User: The target is a bacterial hydrogenase maturation protease: MAHILILSIGNLLRRDDGVGPAALKLLSEYPKPNVDYVNGGTDGLALIDLISQYKKVTIIDAVNMQMPPGTIKRFKPEEAKIYVKSDSLSTHGFGLAEVLELLMQLGGETEIDIIGIQPKDISLGEGLSDCVRDCLNDIITLIAAQS

The starting design is a 94-residue minibinder: MEEFLKKIEKEKDNFKIVKLLLKFFDENYKYAKKNLKGIEDFEEAYKYTKRLVKKLKKKIKRDSSPDTHRRIRKLLIGLLKYFIGKLEEVLENN

Predicted complex (target, then binder):
């Protein structure tokens, strides 16, 4: 079983909300040993058990941080209040901030990092905005540097 | 279901909230299992939310800090909204 999980959250059918799955696809083309690559979709609650099975999880998600579009921030669950400014885009209102808070309250041992990308456009449609698409190599570099 | 959500959103006592949520989850699961079809996704949601509410109950028993109870109250309301959303999906398909 892999030691590390790279987990994407988001919806490819909502423009920049697909940045997580897009980055995951690129990473999975050159997979590393002991690393699992999972597209988590948009249902945050279903991910709690998955995340808890790994020693280290990196989550890639489009996050409204009220920063310039294309801004990338790497943060810990304890820092989510600083960076996550609005509700998750996931269905039924249980999104990234709620998942992170739940994991913290449940007291698991999994080390979690979040790579949040400020979106420009999350309207219905496929494809990343230019500024967010241009971030993909930086996201990949950040993840490669930690392993 | 809106009336129950409003009732929970007014309640400040997490132990009472937990009791009301577990009852509401069980009653609606029993109704769905008896009367509705294609409930597999809802059944998983029921099992997950019920388990998580029970774990959060254990946390509020161990930790009396107002900050922890405030954070857990928000999580409990979020779990209720999630459960309701999954129930509405199955109702719409029946």
């Amino acid at each position: 079983m892999a030691h590390i999980l790279i987990l994407s959250i988001g919806n490819l059918l909502r423009r920049d909300d697909g940045v997580g799955p897009a980055a995951l696809k690129l990473l999975s083309e050159y997979p590393k040993p002991n690393v699992d690559y999972v597209n988590g979709g948009t249902d945050g609650l279903a991910l709690i058990d998955l995340i808890s099975q790994y020693k280290k999880v990196t989550i890639i998600d489009a996050v409204n941080m009220q920063m310039p579009p294309g801004t990338i921030k790497r943060f810990k669950p304890e820092e989510a209040k600083i960076y996550v400014k609005s509700d998750s885009l996931s269905t039924h209102g249980f999104g990234l901030a709620e998942v992170l808070e739940l994991l913290m309250q449940l007291g698991g041992e999994t080390e979690i990092d979040i790579i949040g990308i400020q979106p420009k456009d999350i309207s219905l449609g496929e494809g990343l905005s230019d500024c967010v698409r241009d971030c993909l190599n930086d996201i990949i570099t950040l993840i490669a540097a930690q392993s | 279901m809106e009336e129950f959500l409003k009732k929970i959103e007014k309640e400040k006592d997490n132990f009472k909230i937990v009791k009301l949520l577990l009852k509401f989850f069980d009653e609606n699961y029993k109704y769905a299992k008896k009367n509705l079809k294609g409930i597999e996704d809802f059944e998983e949601a029921y099992k997950y939310t019920k388990r998580l509410v029970k774990k959060l109950k254990k946390k509020i028993k161990r930790d009396s800090s107002p900050d922890t109870h405030r954070r857990i109250r928000k999580l409990l309301i979020g779990l209720l909204k999630y459960f309701i959303g999954k129930l509405e999906e199955v109702l719409e398909n029946n």

Where do they meet?

Reply: The binder uses helices 3 and 4. Its Leu52, Leu56, Leu75 and Leu79 cover a hydrophobic patch that includes target Leu45, Phe94 and Leu102, while its polar side chains reach target Asp43, Asp49, His92 and Glu101. All structures and binding outcomes here come from computer models, not measurements.

User: What verdict would you give the binder mutation G78S?

Reply: Favourable; predicted binding goes up. Gly78, in helix 4, only grazes target Phe94, whereas serine rests against the ring. Binder Tyr48 also gains contact with target Leu45. A small side chain may fill a gap, and replacing glycine may steady the helix. G78S is kept.

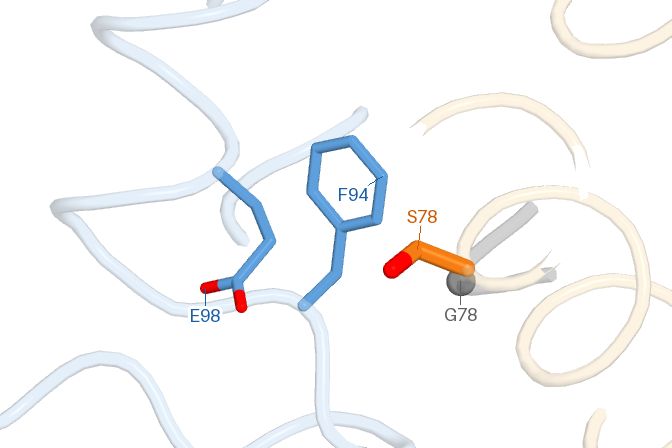
G78S near target Phe94 and Glu98, with the old residue gray, the new one orange and target residues blue. Dashes in these pictures mark polar contacts in a single prediction; the discussion ignores those that don't recur across predictions.

User: Could adding Y48R boost affinity for the target?

Reply: Yes, it is predicted to boost binding. In helix 3, Tyr48 lies against target Leu45, while arginine lies against target Ala46. A positive charge may suit this acidic neighbourhood, although no salt bridge appears for it. Y48R carries forward.

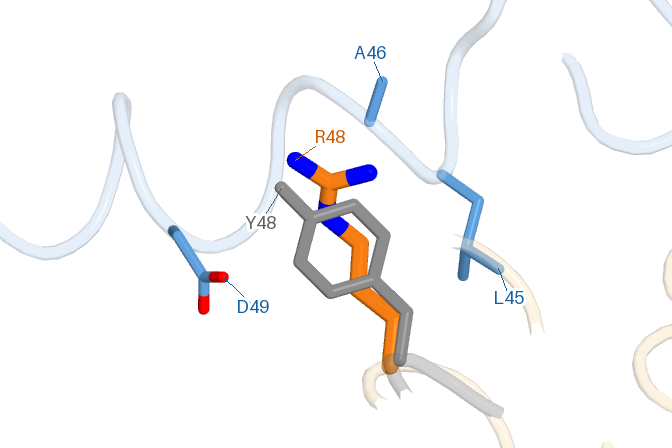
Y48R beside target Leu45, Ala46 and Asp49.

User: Does the mutant with R51K, L79V and Y82N bind more tightly than the best design so far?

Reply: No, less tightly in the predictions. Lys51 preserves the salt bridge to target Asp49. In helix 4, however, Val79 loses target Leu45 and scarcely reaches Phe94. Asn82 keeps target Phe94 but gives up tyrosine's hydrogen bond to Asp43 and its packing on Asp43 and Leu45. These two shorter side chains probably explain the loss, though their effects cannot be separated here. All three mutations are dropped.

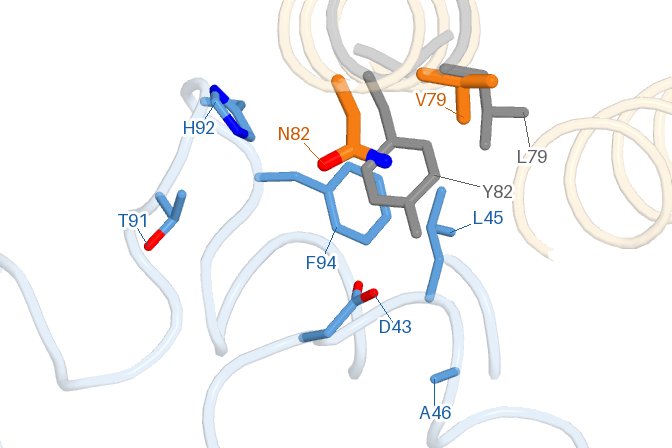
Y82N and L79V with target Asp43, Leu45, His92 and Phe94.

User: True or false: compared with the best design so far, K55R changes binding very little.

Reply: True, as modelled. Both lysine and arginine reach from helix 3 to target Leu106. Either offers a long hydrocarbon stem, which may be all this contact needs. Lys55 stays.

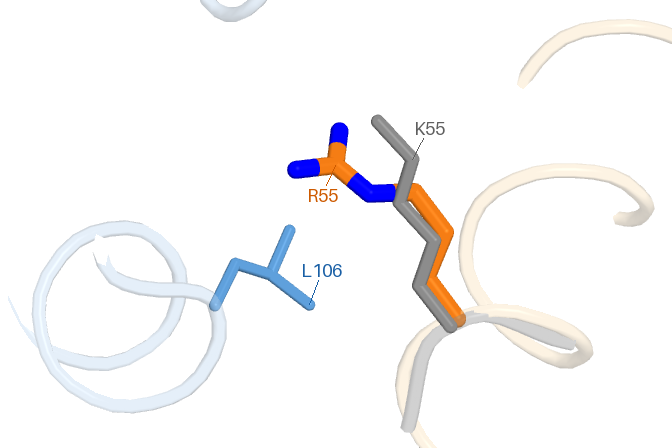
K55R next to target Leu106.

User: How would you judge L52F, R71K and K86Y together?

Reply: Favourably; computed binding goes up. Phe52, in helix 3, retains leucine's contacts with target Leu45 and Leu102 and extends to Ile48 and Leu106. In helix 4, Lys71 still touches target Glu101, but loses both arginine's salt bridge to it and the close approach to like-charged target Lys81. Tyr86 trades a salt bridge with target Asp43 for a hydrogen bond, keeps His92 and adds Thr91. Binder Arg48 also picks up target Leu45.

Fuller coverage of the hydrophobic patch is a plausible cause, but this mutant does not isolate it. All three mutations are kept.

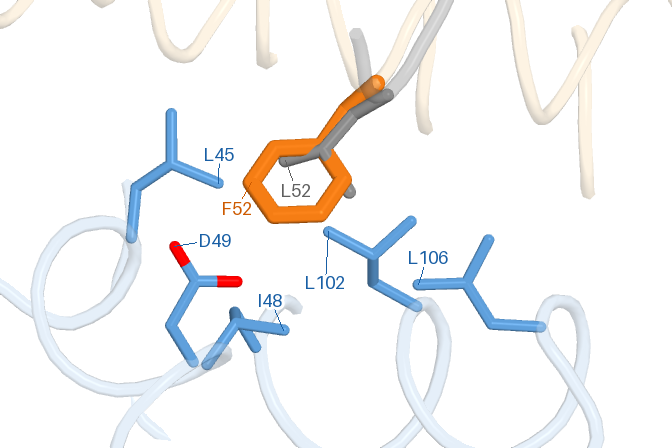
L52F among target Leu45, Ile48, Asp49, Leu102 and Leu106.

User: Could Y86T strengthen binding?

Reply: No, binding is expected to stay level. Threonine keeps the contact with target His92 but loses Thr91 and the hydrogen bond to Asp43. Binder Tyr82 now also touches target His92, which may compensate. The ring at position 86 seems dispensable, but with no gain from replacing it, Tyr86 remains.

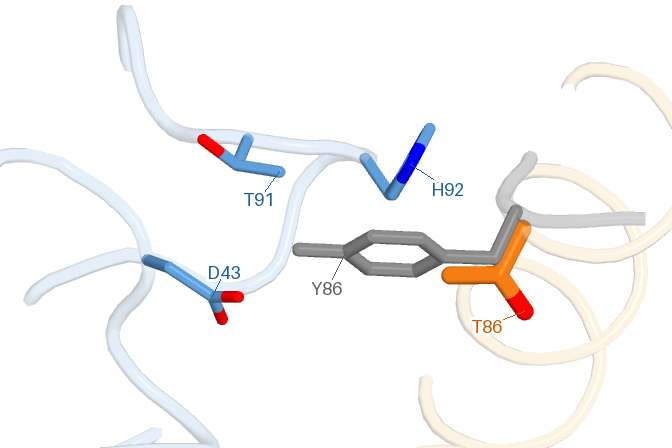
Y86T with target Asp43, Thr91 and His92.

User: Does the K71R mutant bind more tightly than the best design so far?

Reply: No, it is predicted to bind about as tightly. Both residues lie against target Glu101, and arginine restores the salt bridge. Binder Lys59 also gains a hydrogen bond to the backbone of target Gln105. Such polar bonds may add little because they compete with water. Lys71 stays.

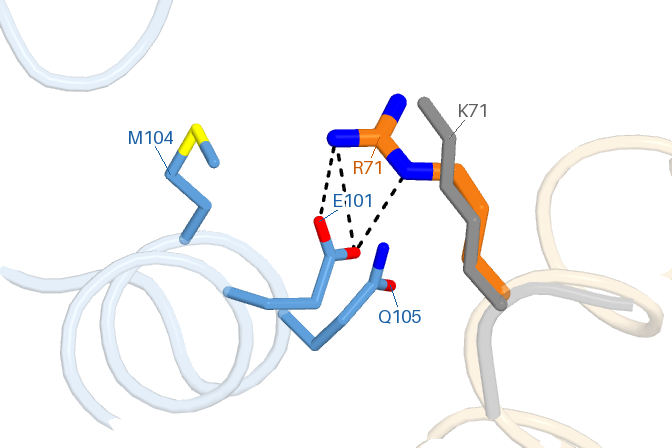
K71R near target Glu101, Met104 and Gln105.

User: True or false: L79M makes little difference to binding.

Reply: True, according to the predictions. Leu79 touches target Leu45 and Phe94, while methionine touches Phe94 and Leu102. Exchanging one hydrophobic neighbour for another appears to be an even trade, and Leu79 is retained.

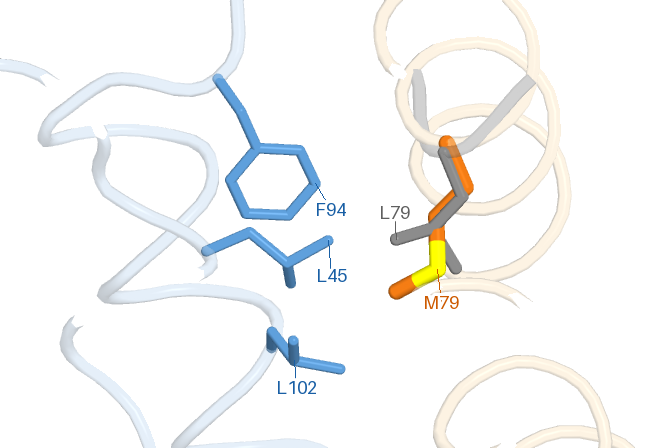
L79M among target Leu45, Phe94 and Leu102.

User: What is your verdict on combining R48F, F52L and Y86K?

Reply: Unfavourable; predicted binding falls sharply. Arg48 rests on target Leu45 and Ala46, whereas Phe48 only skims Ala46 and Asp49. Leu52 keeps target Leu102 but loses Leu45, Ile48 and Leu106. Lys86 gives up target Thr91 and His92 and merely brushes Asp43, without the hydrogen bond. Binder Leu75 does gain contact with target Glu98.

Thinner packing around target Leu45 probably contributes, but no single mutation can be blamed. None is kept.

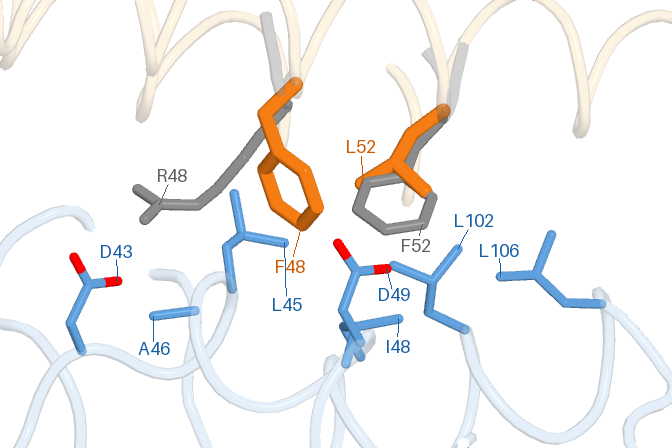
F52L and R48F with target Leu45, Ala46, Ile48, Asp49, Leu102 and Leu106.

User: Could R48K, K71N and Y86S together raise affinity?

Reply: No, modelled affinity stays about level. Lys48 holds on to target Leu45 but not Ala46, and Asn71 touches target Glu101 as lysine does. Ser86 loses target Asp43 and Thr91 and hardly reaches His92. That histidine also loses its hydrogen bond from binder Glu89, while gaining contact with binder Tyr82. These positions seem to tolerate polar replacements, at least in this combination. The best design so far is unchanged.

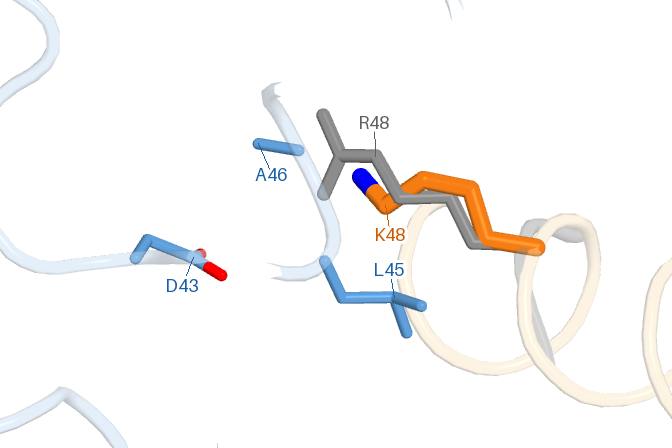
R48K beside target Asp43, Leu45 and Ala46.

User: Does a mutant carrying K59S, L79Y and Y86H hold the target more tightly?

Reply: No, it is predicted to bind far less tightly. Beforehand, Lys59 in helix 3 just grazes target Gln105, Leu79 sits against target Leu45 and Phe94, and Tyr86 engages target Asp43, Thr91 and His92. The mutant cannot be placed reliably on the target, so its contacts are unknown. A bulky, hydroxyl-bearing tyrosine at 79 might crowd the hydrophobic patch, but that is conjecture with three simultaneous changes. All are discarded.

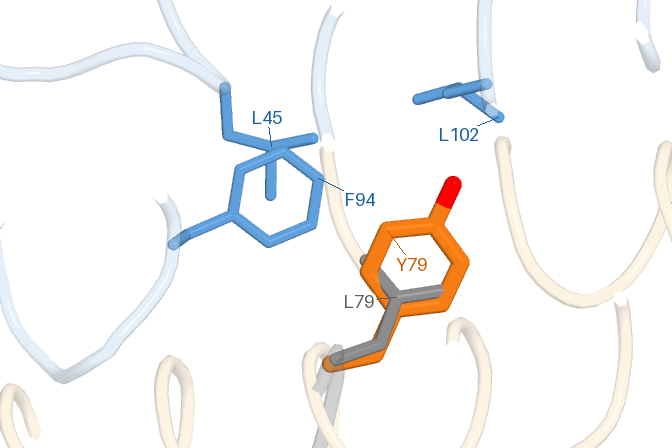
L79Y with target Leu45, Phe94 and Leu102.

User: True or false: S78A leaves binding close to that of the best design so far.

Reply: True; computed binding hardly moves. Alanine meets target Phe94 just as serine does. This suggests that the earlier gain over glycine comes from having a small side chain, with no need for the hydroxyl. Ser78 stays.

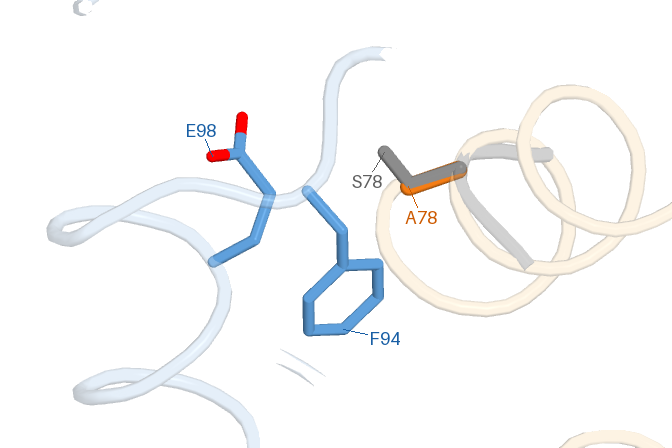
S78A near target Phe94 and Glu98.

User: What verdict does K71M get?

Reply: Neutral; predicted binding is flat. Methionine lies against target Glu101 like lysine, so a positive charge seems unnecessary here despite the acidic partner. The mutation is not adopted.

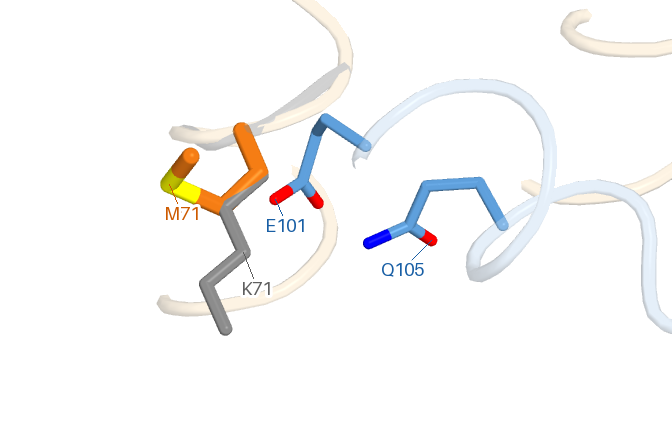
K71M beside target Glu101 and Gln105.

User: Could Y82V improve binding?

Reply: No, it is expected to reduce binding. Valine keeps the contact with target Phe94 but loses the packing on Asp43 and Leu45, along with the hydrogen bond to Asp43. Asparagine loses the same contacts in the earlier triple mutant, so tyrosine's reach, its hydroxyl or both probably matter. Tyr82 is retained.

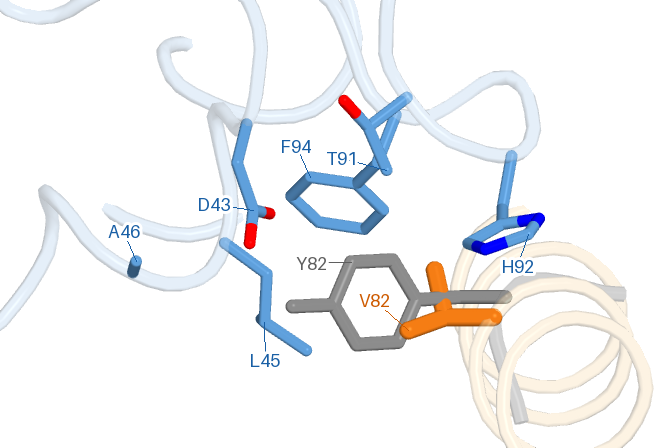
Y82V with target Asp43, Leu45, His92 and Phe94.

User: Does the K71L mutant bind more tightly than the best design so far?

Reply: No, much less tightly as modelled. Leucine touches target Glu101 just as lysine does, so the contacts do not explain the drop. Losing the charge is unlikely to be enough, since methionine is tolerated. Lys71 stays.

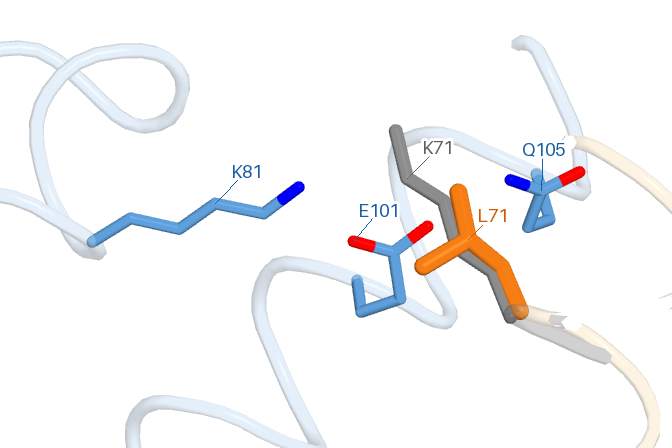
K71L near target Lys81, Glu101 and Gln105.

User: Which design comes out best overall?

Reply: The one carrying Y48R, L52F, R71K, G78S and K86Y. Its predicted binding is far better than the starting design's, and its interface is modelled with confidence.

Its sequence is: MEEFLKKIEKEKDNFKIVKLLLKFFDENYKYAKKNLKGIEDFEEAYKRTKRFVKKLKKKIKRDSSPDTHRKIRKLLISLLKYFIGYLEEVLENN

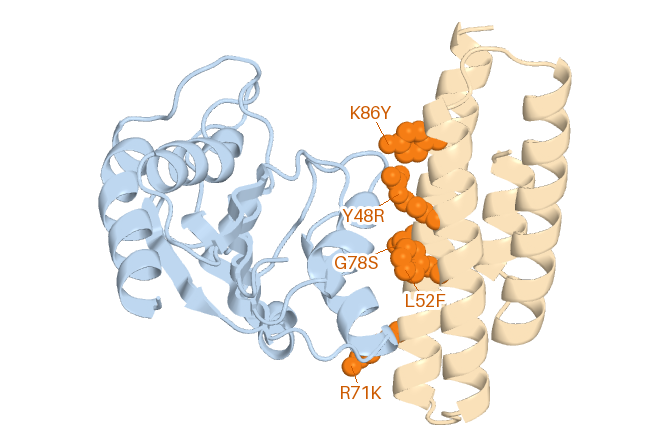
The final complex, with the target pale blue, the binder pale orange and the side chains that differ from the start as orange spheres.

User: What does this target want from a binder?

Reply: The predictions favour a well-filled hydrophobic centre. That means binder Phe52 across target Leu45, Ile48, Leu102 and Leu106, leucine or methionine at binder position 79, and a small serine or alanine at 78 against target Phe94. They also favour Tyr82, which spans target Leu45 and Phe94 while hydrogen bonding to Asp43. Binder Leu56, Ile72 and Leu75 add packing, though they are never varied.

Around that centre, the predictions prefer arginine to tyrosine at binder position 48, with lysine tolerated in combination. Binder Arg51 pairs with target Asp49, either lysine or arginine serves at 55, and 86 accepts tyrosine or a small polar residue. Position 71 takes lysine, arginine or methionine about equally well.

They argue against glycine at 78, a short side chain at 82 and leucine at 71. Phenylalanine at 48, a return to leucine at 52, and valine or tyrosine at 79 also warrant caution, although the evidence against those comes only from combined mutations.